A nanobody against a Streptomycetaceae DUF4817 protein

The target is a DUF4817 domain-containing protein from Streptomycetaceae, possibly just one domain of it. Its site is largely helical, with a charged patch beside a more hydrophobic stretch, bordered by loops.

Target sequence: MNFTVIAHAVEVDHGIKRLSMRFIKKYAAPGRQRLSAELCDEISKEFDKLGLITLPRRLPTSENEYVFVIEKSSTLGQTVAIASTLAALDKLGQSPLPRLFDNYPEALGHLGS

Starting nanobody: QVQLVESGGGLVQTGDSLRLSCAASGRTDSRYAFGWFRQAPGKERELVAAINVLIDIAYYADFAKGRFTISRDNAKNMLYLRMSSLKPEDTAVYYCAAIGDPAYIDEPERYEYWGQGTQVTVSS

Structure prediction before any mutation:
Amino acid sequence: MNFTVIAHAVEVDHGIKRLSMRFIKKYAAPGRQRLSAELCDEISKEFDKLGLITLPRRLPTSENEYVFVIEKSSTLGQTVAIASTLAALDKLGQSPLPRLFDNYPEALGHLGS
Amino acid sequence: QVQLVESGGGLVQTGDSLRLSCAASGRTDSRYAFGWFRQAPGKERELVAAINVLIDIAYYADFAKGRFTISRDNAKNMLYLRMSSLKPEDTAVYYCAAIGDPAYIDEPERYEYWGQGTQVTVSS
């Protein structure tokens, strides 16, 4: 899979791009490969290598869904990363803000797994 | 393109303290968390502690809480693990690792960059 085009598109759009999963799949596994949970995890790993983070953090398997692809180095990317860290710590029972997500299960889902 | 080099391991006695160091180099600016893992003979690699580098918030495995402290010196690109009250069960190879996605801080398979490891042996 080759996401150089996606990384450049994010860069020229001030560090954020809204992309369909169909569009992302085209660069990950063109042709007949289905957009499975395993392929989505591989896509996330490749985005991570390119200095990219997504919102939602766990990529959906529906080709018709849209995600934000964000430069980690941008202010927004760092903000998403901080929130994702707090979500991960909450799930592990070690959050410094132990009730942060009590009433926000949807937000928790988008920030972590 | 991150290189990690551990040091500070050795042979110690039960109750002793050690400080492990990890020198990070390369493109560390896209790594949001660093962790220490350990692997005893015949066991799987397990998380000891990890730290988010944006806000310096740490996570500790249950066996490490109260005994181990993770810290870093951002100016020197150094990561530390101070281990106190060491037990024979802490005998393992200790690895420094880096991850770009903090959502998976406790998942070894999501860490992309690893050091060579440093041996810690705790005798009774």
């Amino acid at each position: 899979m080759n996401f150089t085009v996606i990384a450049h598109a994010v860069e020229v759009d001030h560090g954020i791009k809204r992309l369909s999963m169909r569009f992302i799949k085209k660069y990950a596994a063109p042709g007949r490969q289905r957009l499975s949970a395993e392929l989505c995890d591989e896509i996330s790993k490749e985005f991570d290598k390119l200095g990219l983070i997504t919102l939602p953090r766990r990529l959906p398997t529906s080709e018709n869904e849209y995600v934000f692809v964000i430069e980690k180095s941008s202010t927004l990317g760092q903000t998403v990363a901080i929130a994702s860290t707090l979500a991960a710590l909450d799930k592990l029972g070690q959050s410094p803000l132990p009730r942060l997500f009590d009433n926000y299960p949807e937000a928790l889902g988008h920030l972590g797994s | 393109q991150v290189q990690l080099v551990e040091s500070g391991g050795g042979l110690v006695q039960t109750g002793d303290s050690l400080r492990l160091s990890c020198a990070a180099s390369g493109r560390t600016d896209s790594r949001y968390a660093f962790g220490w893992f350990r692997q005893a003979p015949g066991k799987e690699r397990e998380l000891v502690a990890a730290i988010n580098v944006l806000i310096d918030i740490a996570y500790y495995a249950d066996f490490a809480k109260g005994r181990f402290t993770i810290s870093r010196d951002n100016a020197k690109n150094m990561l530390y693990l101070r281990m106190s009250s060491l037990k024979p069960e802490d005998t393992a190879v200790y690895y420094c690792a880096a991850i770009g996605d903090p959502a998976y801080i406790d998942e070894p398979e999501r860490y992309e960059y690893w050091g060579q490891g440093t041996q810690v042996t705790v005798s009774s």

Numbering runs sequentially along each chain. The charged patch includes target D48, R57 and K72, and the hydrophobic stretch runs from A81 to L92. All structures and outcomes here are computed predictions, unverified by experiment.

Trial 1. As a result of Y59H in CDR2 and G100Q in CDR3, predicted affinity decreases. Binder Y59 had rested against target L89, L92 and Q94, while the G100 backbone hydrogen-bonded to target K72. The variant has no reliable pose, and either substitution could be responsible. The starting design remains the current lead.

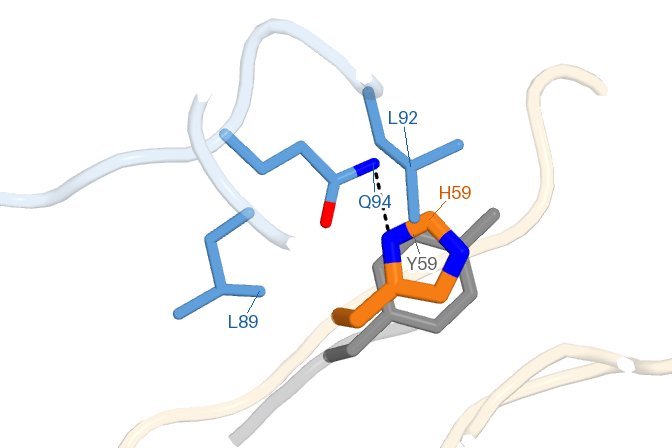
Y59H near target L89, L92 and Q94, with the old side chain gray, the new one orange and target residues blue. Only one of the repeated predictions is pictured each time, with dashes for its possible hydrogen bonds; the description keeps to bonds found in a majority of the models.

Trial 2. S30N, in CDR1, is a probable wash for predicted binding. Asparagine keeps serine's backbone hydrogen bond to target K72, but its longer amide side chain finds no partner of its own. The substitution is not kept.

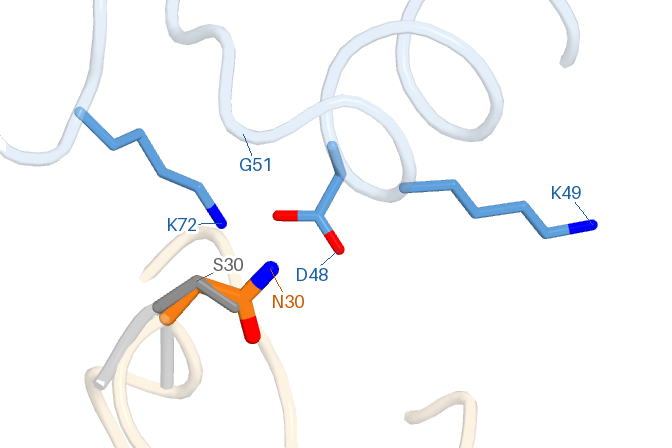
S30N with target D48, K49, G51 and K72.

Trial 3. The change is R31L, in CDR1, and the modelled hold on the target is tighter. Arginine had formed a salt bridge with target D48 and hydrogen-bonded to its backbone, but also sat near the positive K72. Leucine makes no lasting contact, so relief of that repulsion may outweigh the lost bonds. Elsewhere, binder Y32 gains contact with target Q78, and binder P102 loses contact with T85. This becomes the current lead.

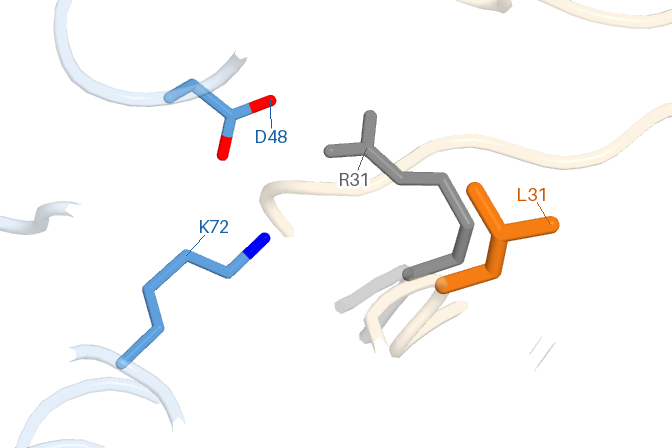
R31L with target D48 and K72.

Trial 4. When S30N is made on this new background, predicted affinity increases. Binder N30 keeps the backbone bond to target K72 and now adds hydrogen bonds to K72 and the backbone of D48. The departed R31 had used that same backbone, so its removal plausibly opens the spot to the amide. S30N is carried forward.

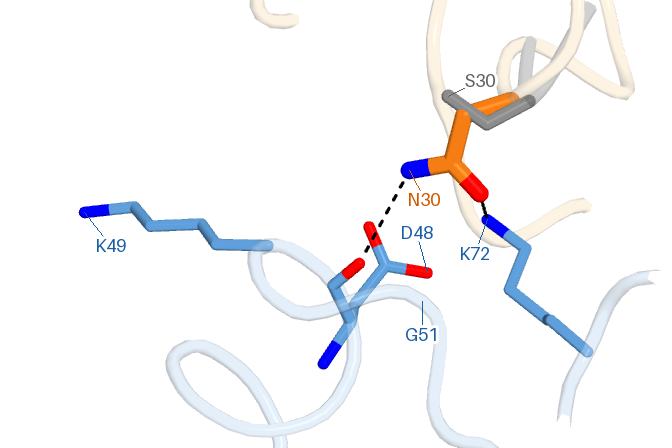
S30N beside target D48, K49, G51 and K72.

Trial 5. P102A, in CDR3, is a probable large impairment to predicted binding. Proline had sat against target A81, and with alanine the model cannot place the binder reliably. The ring may both fill space against the helix and restrain the loop, which a methyl group would do poorly. Proline stays.

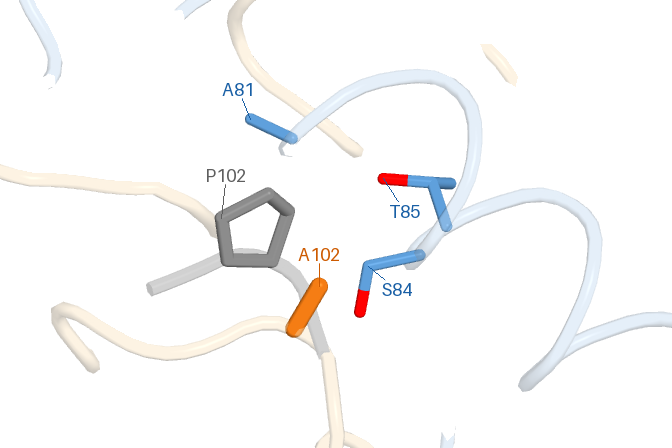
P102A with target A81, S84 and T85.

Trial 6. With D101Q, in CDR3, the modelled hold is much looser. Aspartate had formed a salt bridge with target R57, despite lying near the negative D48. Neutral glutamine yields no dependable pose, suggesting that the bridge is worth more than the repulsion costs. Aspartate stays.

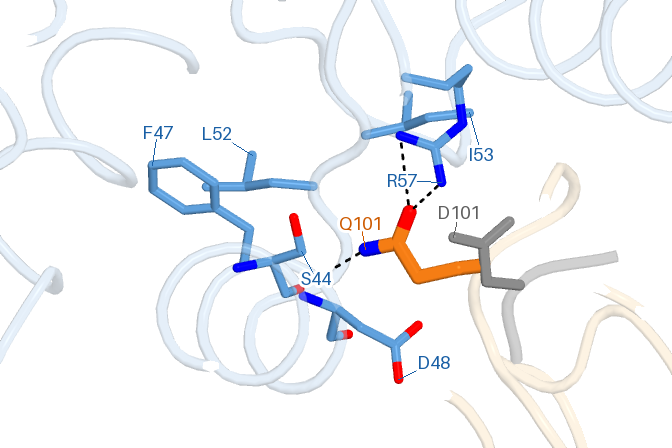
D101Q with target D48, R57 and neighboring residues.

Trial 7. As a result of A58N, in CDR2, computed affinity decreases. Alanine only grazes target L89 and Q94, and asparagine grazes L89 alone. So small a difference in contacts does not explain the loss. The current lead is unchanged.

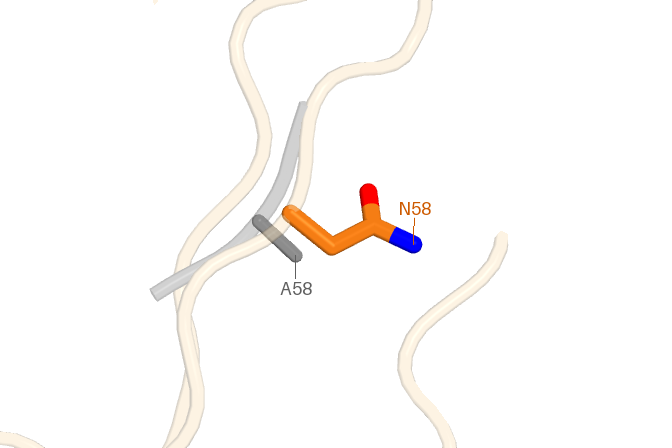
A58N, with no target residue close enough to be drawn.

Trial 8. P102I, in CDR3, is predicted to impair binding severely. Proline's contact with target A81 gives way to an uncertain pose. Since alanine and the larger isoleucine both fare badly, hydrophobic character alone seems unable to replace the ring. The substitution is dropped.

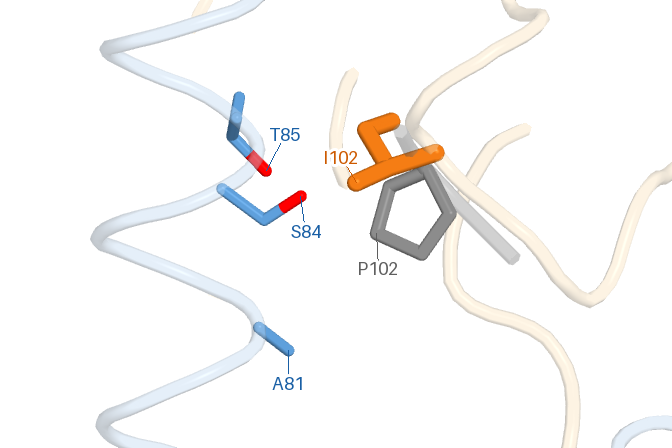
P102I with target A81, S84 and T85.

Trial 9. The change is I105S, in CDR3, and the predicted hold is far looser. Isoleucine only brushes target T85 and A88, yet serine leaves no convincing pose. Nonpolar bulk may matter here, either to cover the helix or to support the loop. The current lead stands.

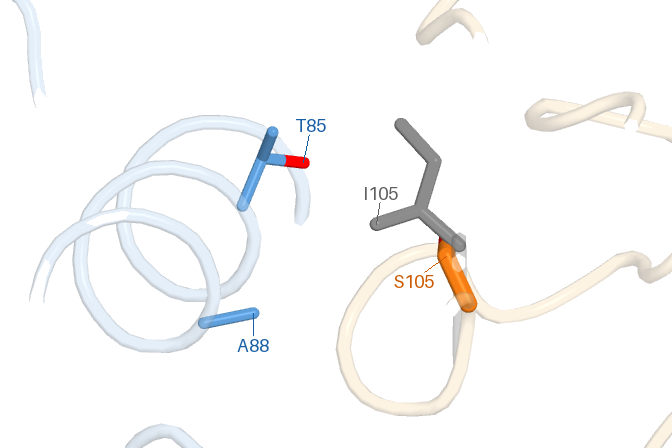
I105S with target T85 and A88.

Trial 10. With F34Y in CDR1 and I105F in CDR3, predicted affinity increases. Where isoleucine had skimmed the surface, the broad ring of F105 lies against target A88, L89 and L92, and binder A103 gains contact with target S84. Neither residue at binder position 34 touches the target consistently. The new hydrophobic packing is the likelier explanation, though the substitutions are not tested apart. Both are kept.

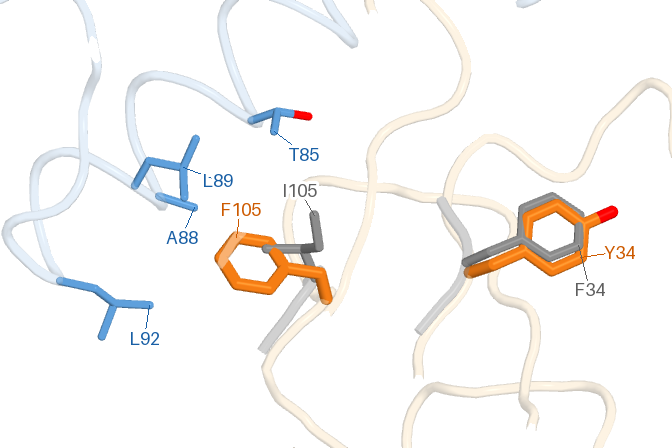
I105F and F34Y, with target T85, A88, L89 and L92.

Trial 11. P102S with P108E, both in CDR3, is a probable improvement in modelled binding. Serine trades proline's contact with target A81 for a hydrogen bond to T85, while position 108 has no stable contact before or after. Binder N30 recovers bonds to target K72 and the D48 backbone that had lapsed in the preceding lead. Meanwhile, binder Y32 loses contact with Q78, and binder N52 loses its hydrogen bond to T85. A small hydroxyl may compensate for the ring as alanine and isoleucine cannot, but P108E could also contribute. Both enter the current lead.

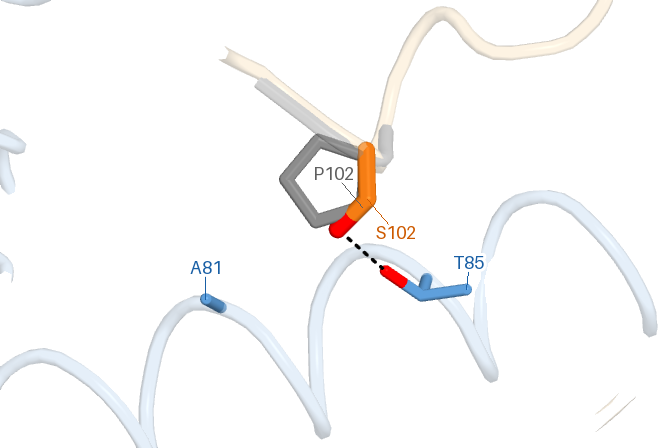
P102S with target A81 and T85.

Trial 12. With D101L, in CDR3, the computed hold is much looser. Leucine cannot make aspartate's salt bridge to target R57, and no reliable pose emerges. Polar and nonpolar neutral replacements have now both fared badly, which points to the charge itself. D101 is retained.

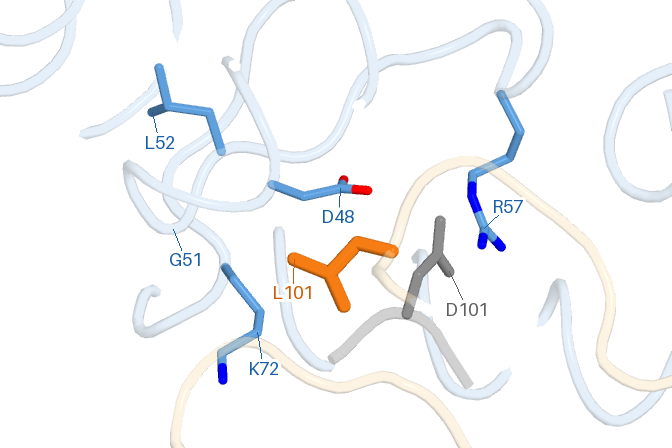
D101L with target D48, G51, L52, R57 and K72.

Trial 13. As a result of L54V and Y59S, both in CDR2, predicted affinity falls sharply. Binder L54 had lain against target Q78 and I82, and Y59 against L89, L92 and Q94. Both replacements are smaller and may leave gaps, but the pose is too uncertain to show which matters. Neither is kept.

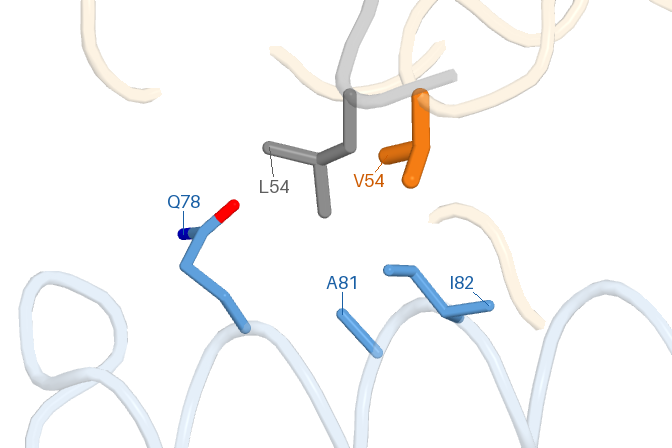
L54V with target Q78, A81 and I82.

Trial 14. I57F in CDR2 with S102D in CDR3 is a probable major impairment to predicted binding. Binder I57 had nestled against target L89 and P96, and S102 had hydrogen-bonded to T85. The variant cannot be placed with confidence. Phenylalanine might crowd its niche, or aspartate might bury a charge against the helix. Both are discarded.

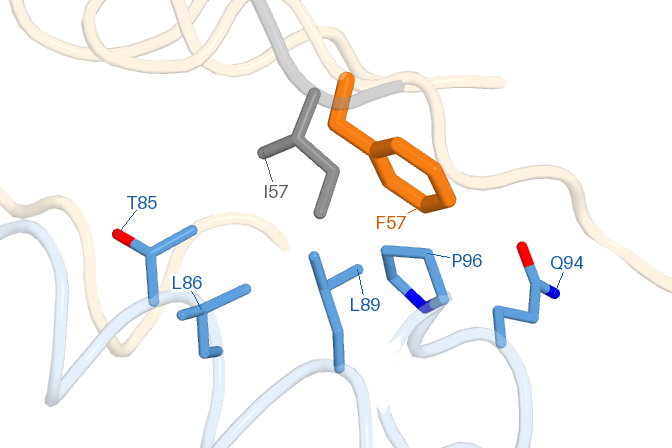
I57F with target T85, L86, L89, Q94 and P96.

Trial 15. The changes are Y59S in CDR2 and D106M in CDR3, and the modelled hold is far looser. Y59 had covered target L89, L92 and Q94, and D106 had also leaned on L92. Neither replacement keeps a steady contact. Binder L54, I55 and G100 gain contacts with target A81, T85 and D48 respectively, but N30 loses bonds to D48 and K72, and N52 leaves T85. Losing the grip around L92 may shift the whole binder. The current lead is unchanged.

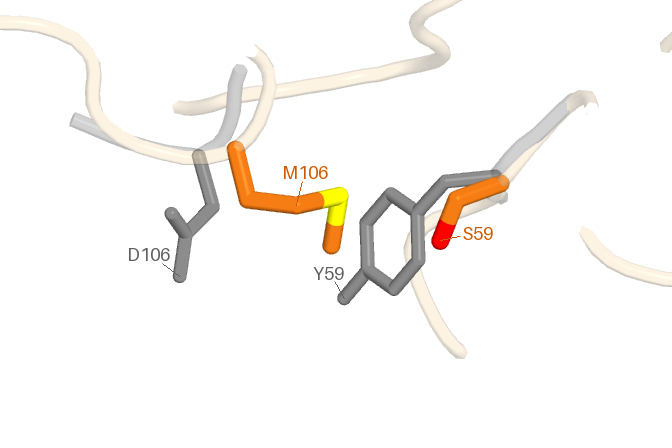
Y59S and D106M, with the old binder laid onto the new pose and no target residue close enough to be drawn.

Trial 16. As a result of Y59R alone, in CDR2, predicted affinity drops steeply. Tyrosine's packing against target L89, L92 and Q94 gives way to an unreliable pose. A flexible, charged side chain is presumably a poor substitute for a flat ring beside leucines. Tyrosine stays.

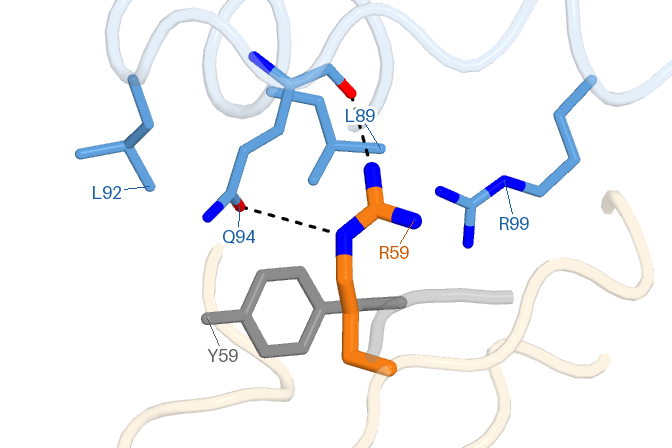
Y59R with target L89, L92, Q94 and R99.

Trial 17. Y59E, in CDR2, is predicted to impair binding heavily. Glutamate gives no trustworthy pose in place of tyrosine's contacts with target L89, L92 and Q94. With either charge faring badly, the patch appears to favor a large, uncharged ring. The substitution is not kept.

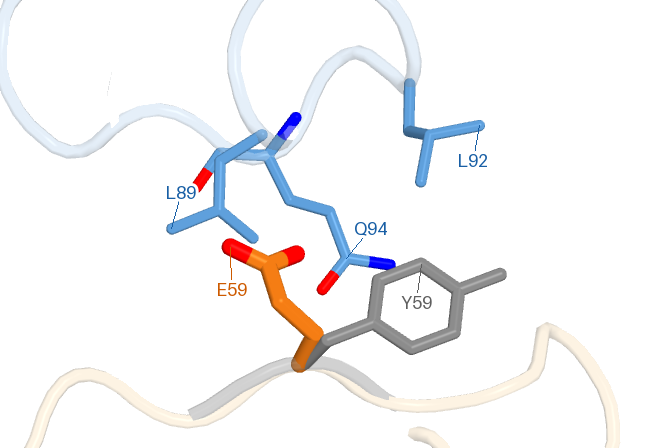
Y59E laid onto the earlier design's pose, with target L89, L92 and Q94.

The best design overall is the lead from trial 11, carrying S30N, R31L, F34Y, P102S, I105F and P108E. It is predicted to bind far better than the start, with a confidently modelled interface.

Final nanobody: QVQLVESGGGLVQTGDSLRLSCAASGRTDNLYAYGWFRQAPGKERELVAAINVLIDIAYYADFAKGRFTISRDNAKNMLYLRMSSLKPEDTAVYYCAAIGDSAYFDEEERYEYWGQGTQVTVSS

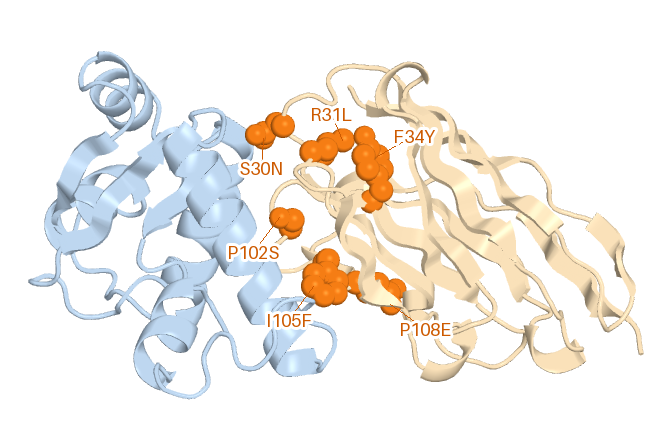
The whole final complex, with the target pale blue, the binder pale orange and side chains that differ from the start as orange spheres.

Along the target's hydrophobic stretch, the predictions favor broad nonpolar coverage. Binder Y59 covers target L89, L92 and Q94, and F105, introduced alongside F34Y, covers A88, L89 and L92. Binder L54, I55 and I57 extend the packing to target I82 and P96, though their individual importance is not isolated. Opposite target A81 and T85, binder position 102 suits proline or, at least alongside E108, a hydrogen-bonding serine.

At the charged patch, the predictions favor an aspartate at binder 101 to pair with target R57. They also favor asparagine at binder 30 to bond with target K72 and the D48 backbone, once leucine has replaced the neighboring arginine at 31.

On the binder, the models argue against charged side chains at 59, and probably small ones too. They also disfavor neutral replacements at 101, alanine or isoleucine at 102, serine at 105 and asparagine at 58.